# Designing a nanobody against hemerythrin

The target was hemerythrin from Pseudomonadota: MTSTAKKSNQQTESGKPQEATKLLRADHKLVSTLFAQYESSRSKEKRKALVEQICQELTIHAQIEEEVFYPKVQEALKDHELVPEAKVEHETLKHLIAQLDVGEPGEEEFDAKVKVLSEYVKHHVREEQTEIFPKVQSSKLDLQELGAELAQRKEELMEQSGKK

The starting nanobody, numbered sequentially along its chain, was: EVQLVESGGGVVQPGGSLRLSCAASGFTSSIVFDYWYRQAAGIERELIATIIGDDIAHYVDSVKGRFTISRDNSENTMYLQMNSLRAEDTGLYYCARIDLSESLPKYWGQGTLVTVSS

All structures and binding outcomes described here were predicted by computation, not measured.

Round 1. Taken on its own, Y59→L in the binder's CDR2 appeared to disfavor predicted binding, so the starting design remained the parent. The tyrosine had only grazed target V88 and E91, and the variant could not be placed reliably. Such faint contacts did not explain the loss.

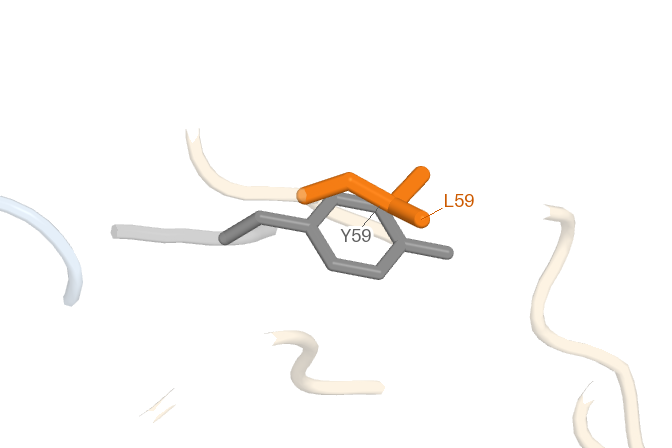
Y59→L, with the old side chain gray and the new one orange; target residues, blue in close-ups, are too distant to appear here. These views use one predicted model apiece and draw its polar contacts as dashes; the text follows the consensus of the predictions, so the two can differ.

Round 2. Now, when it came to K106→G in CDR3, modelled binding got worse. The lysine had formed a salt bridge with target E127. Glycine has no charge and loosens the backbone, and either effect may have mattered.

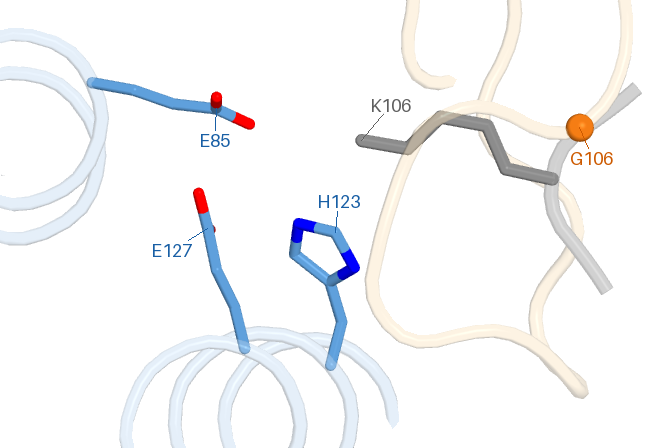
K106→G beside target E85, H123 and E127.

Round 3. After L100→W in CDR3, the binder was expected to bind more loosely. The leucine had rested against target V116 and E119, and the variant found no dependable fit. Tryptophan was perhaps too bulky for that stretch of helix.

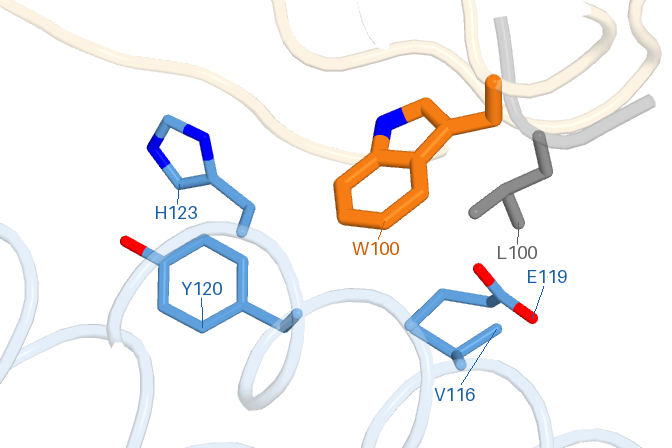
L100→W with target V116, E119, Y120 and H123.

Round 4. The I98→T variant was a weaker predicted binder than the parent. This CDR3 isoleucine had lain against target H123. Threonine keeps the branched shape but brings a hydroxyl, which probably suited the contact less than a wholly nonpolar side chain.

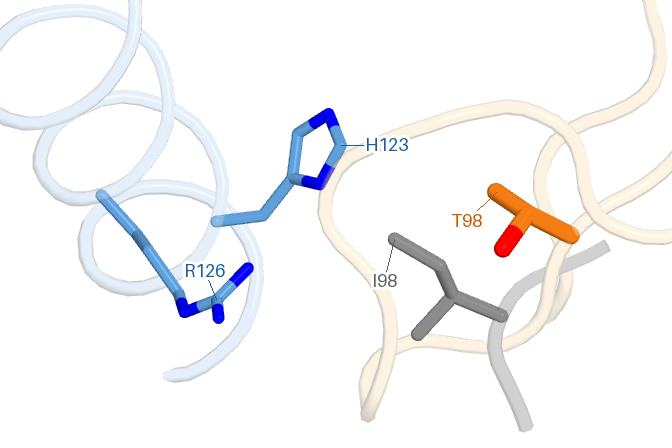
I98→T near target H123 and R126.

Round 5. Taken together, F33→Y + H58→K + L100→Y + K106→N appeared to disfavor binding in the prediction. On the target, the old residues had covered E91, T92, V116, E119 and Y120 and paired with the charge of E127. With no reliable structure for the variant, no single replacement could be blamed.

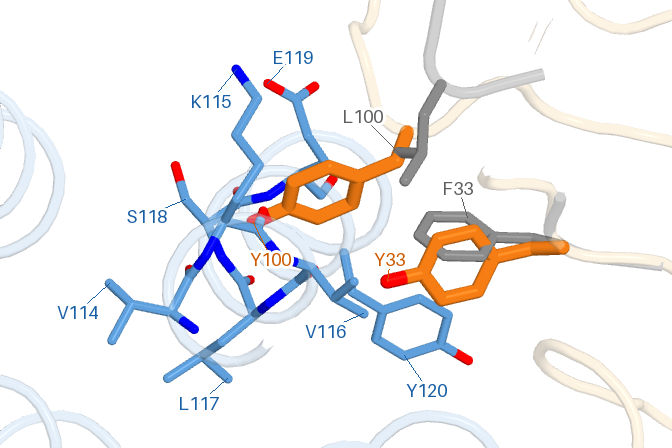
F33→Y + L100→Y laid onto the parent's pose, near target V116, E119 and Y120.

Round 6. When it came to I56→T in CDR2, predicted binding got better, and this design became the parent. The isoleucine had simply leaned on target H95. Threonine kept that contact and added a hydrogen bond, a plausible source of the gain. Binder F33 also picked up target T92 and L96, while binder I52 reached target H95.

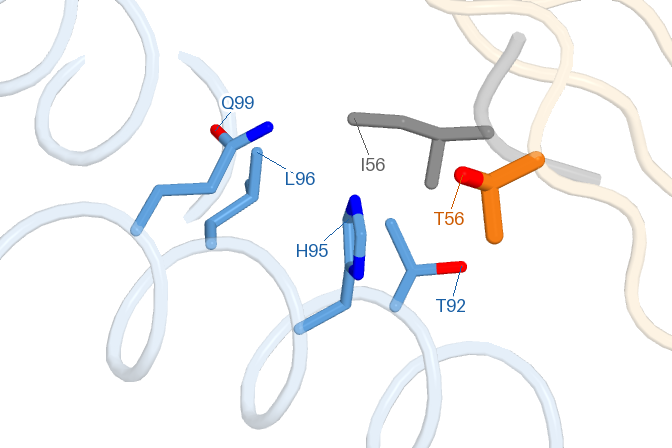
I56→T among target T92, H95, L96 and Q99.

Round 7. After L104→F in CDR3, the binder was predicted to bind far more loosely. The leucine had sat against target R126, and the variant's placement was uncertain. Possibly the loop, as it stood in this parent, could not accommodate a rigid ring.

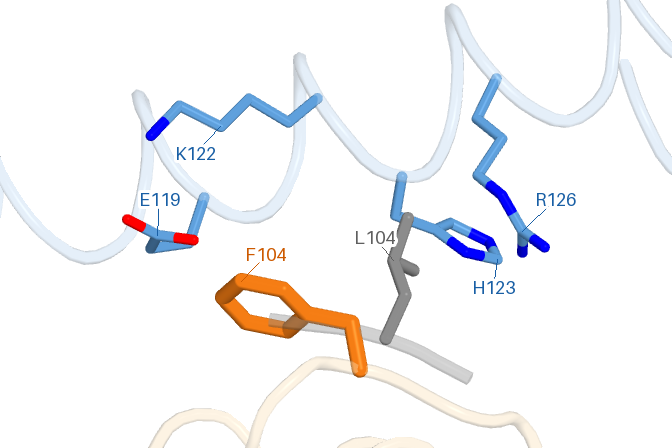
L104→F laid onto the parent's pose, with target E119, K122, H123 and R126.

Round 8. The S103→G variant was computed to be a much weaker binder than the parent. The serine had hydrogen-bonded to target E119. Losing its hydroxyl while making CDR3 more flexible may have unsettled the loop.

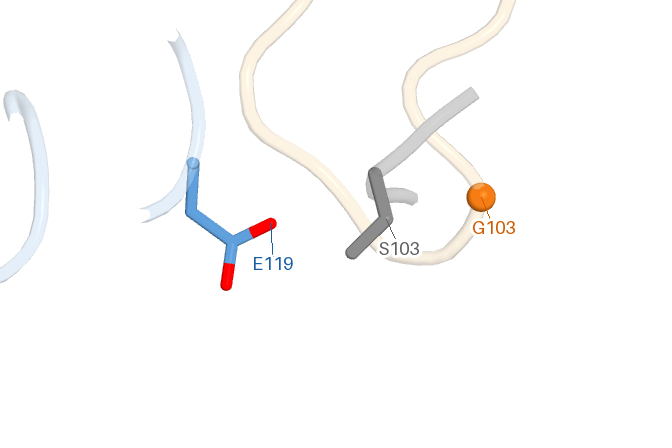
S103→G beside target E119.

Round 9. On its own, I52→V in CDR2 appeared binding-neutral in the model and was not carried forward. Valine touched target T92 where isoleucine had touched H95, and binder L104 lost its contact with target R126. The position seemed to tolerate a slightly smaller nonpolar residue.

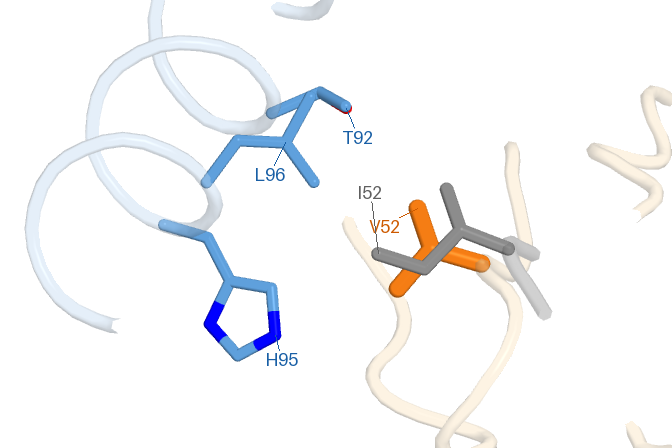
I52→V with target T92, H95 and L96.

Round 10. Now, with F33→T in CDR1, modelled binding got far worse. The phenyl ring had spanned target T92, L96, V116 and Y120. A small polar residue presumably could not cover this largely hydrophobic patch, and no convincing complex emerged.

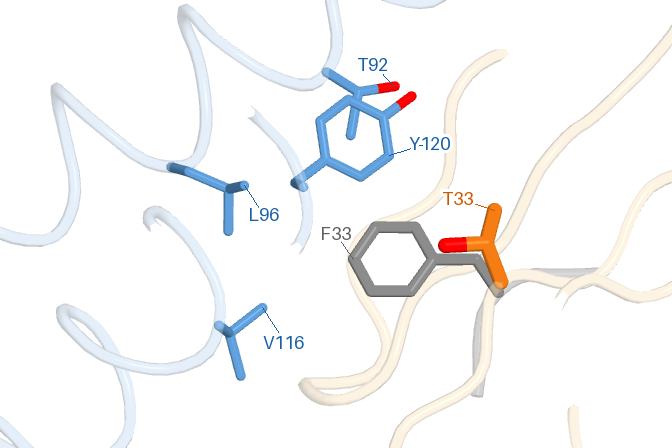
F33→T facing target T92, L96, V116 and Y120.

Round 11. After G53→T + T56→I + H58→N + S103→D, the binder was expected to bind more loosely. Position 53 made no lasting contact either way. I56 spread over target T92, H95, L96 and Q99 but gave up the hydrogen bond to H95. N58 kept a hydrogen bond to target T92, and D103 traded one to target E119 for a salt bridge with R126. The contacts that binder F33 and I52 had gained in round 6 vanished, so reversing that replacement was a plausible, though unisolated, cause.

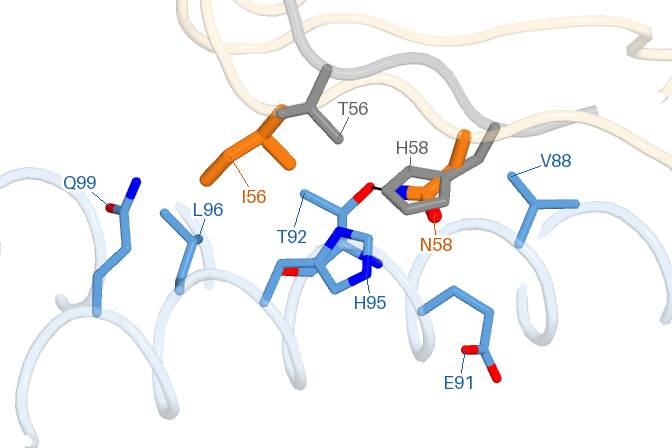
T56→I + H58→N with target E91, T92, H95, L96 and Q99.

Round 12. The D54→E + T56→H + Y59→L + L104→F variant was a far weaker predicted binder than the parent. Binder D54 had hydrogen-bonded to target H95 and Q99, and binder T56 to that same histidine. The other two replacements had each lost alone. No trustworthy new contacts were available to separate these causes.

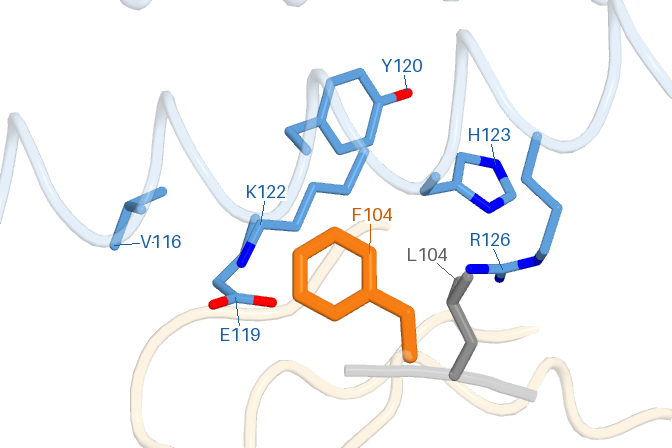
L104→F amid target E119, K122, H123 and R126.

Round 13. As a group, F33→Y + Y35→E + H58→D + S103→H appeared to disfavor computed binding strongly. The phenylalanine had covered the hydrophobic patch, and the other three had hydrogen-bonded to target H123, T92 and E119, respectively. The variant had no clear placement, but its two new acids may have been repelled by this glutamate-rich surface.

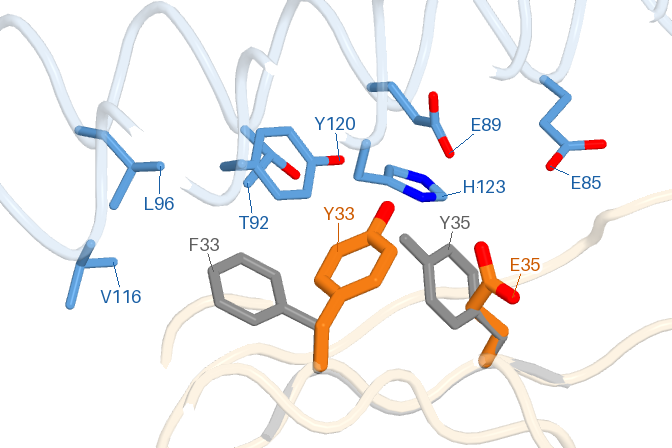
F33→Y + Y35→E laid onto the parent's pose, near target E85, E89, Y120 and H123.

Round 14. When it came to D54→N in CDR2, predicted binding got much worse. The aspartate had hydrogen-bonded to target H95 and Q99. Asparagine is nearly the same size, which suggested that the charge or the pair of accepting oxygens mattered.

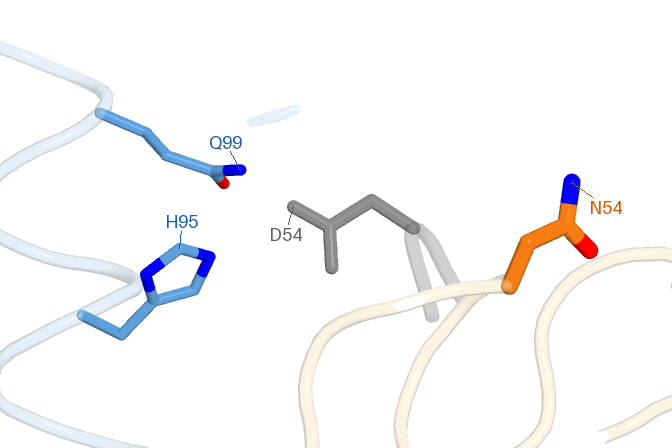
D54→N laid onto the parent's pose, beside target H95 and Q99.

Round 15. After V32→H + H58→N + I98→V + L100→P, the binder was predicted to bind tighter, and all four were carried forward. Position 32 still had no steady partner. N58 retained target E91 and the hydrogen bond to T92, V98 stayed on target H123, and P100 kept target E119 but released V116. Binder F33 shifted from target T92 and L96 to E119 and H123, and binder I52 from target H95 to Y120. Proline may have stiffened CDR3 usefully, though no replacement could be credited alone.

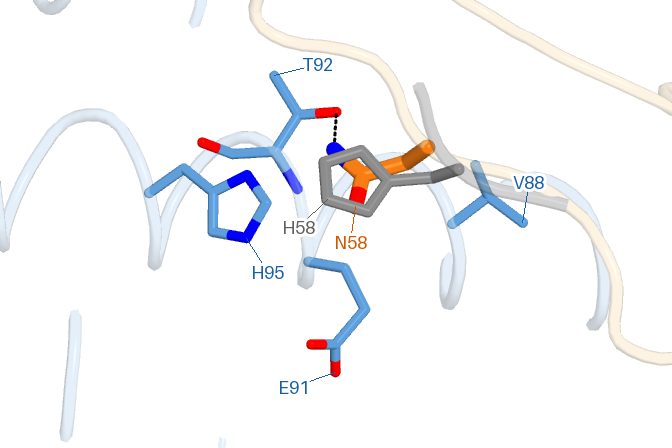
H58→N with target V88, E91, T92 and H95.

Round 16. The N58→A variant was a stronger predicted binder than the parent and took its place. Alanine stayed against target E91 but lost the hydrogen bond to T92. Meanwhile, the backbone of binder A57 gained a hydrogen bond to target H95, and binder T56 met target L96. The smaller side chain probably let CDR2 settle closer.

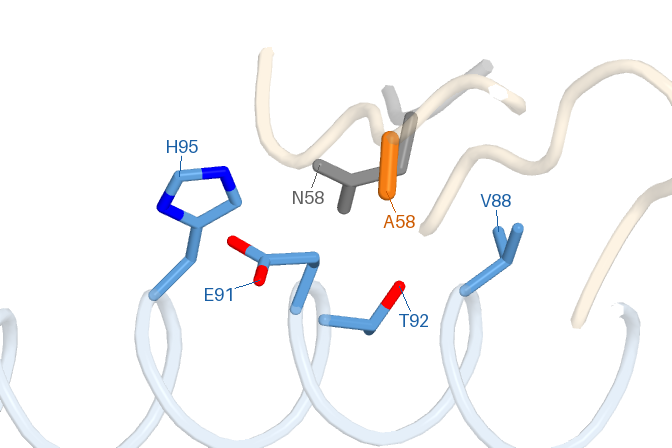
N58→A with target V88, E91, T92 and H95.

Round 17. Taken on its own in this parent, L104→F appeared to favor modelled binding, and it was kept. The leucine had only brushed target R126, whereas the ring lay across E119, K122, H123 and R126. This same replacement had lost heavily in round 7, so its value depended on the intervening changes. Perhaps binder V98 and P100 had made room for it.

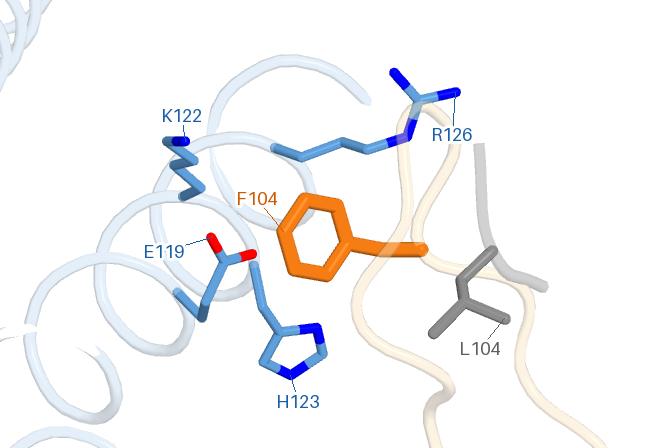
L104→F against target E119, K122, H123 and R126.

Round 18. Now, with I31→N in CDR1, predicted binding got worse, and the parent stood. The isoleucine had nestled against target V116, while asparagine only skimmed V116 and E119. Binder F104 also lost target R126. A polar amide was presumably a poor partner for valine.

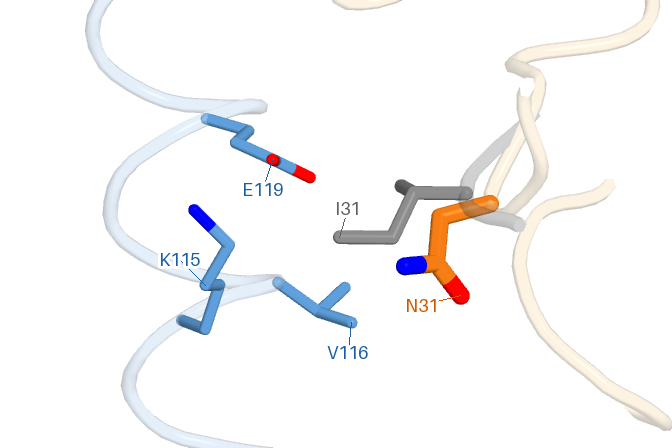
I31→N near target K115, V116 and E119.

The best design came from round 17 and carried V32→H + I56→T + H58→A + I98→V + L100→P + L104→F. It was predicted to bind far better than the start, with a confidently modelled interface.

Its sequence was: EVQLVESGGGVVQPGGSLRLSCAASGFTSSIHFDYWYRQAAGIERELIATIIGDDTAAYVDSVKGRFTISRDNSENTMYLQMNSLRAEDTGLYYCARVDPSESFPKYWGQGTLVTVSS

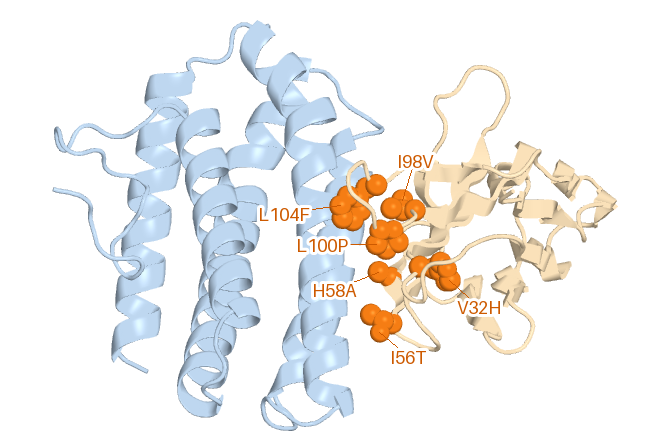
The final complex, with the target pale blue, the binder pale orange and side chains that differ from the start as orange spheres.

So what did this mostly helical site want? The predictions favored a nonpolar center: binder I31 on target V116, the ring of binder F33 on target E119, Y120 and H123, and isoleucine or valine at binder positions 52 and 98. In CDR2 they favored aspartate at 54 and threonine at 56, near target H95 and Q99, with a small alanine at 58. In CDR3 they favored serine at 103 and lysine at 106, which ended up paired with target E85 and E127. Binder Y35, Y37 and L47 also met the target, although none was tested alone.

The predictions disfavored polar replacements at binder positions 31, 33 and 98, glycine at 103 or 106, tryptophan at 100, asparagine at 54 and leucine at 59. Phenylalanine at 104 was favored only after other positions had changed, so a replacement that loses in one parent can be worth trying again in another.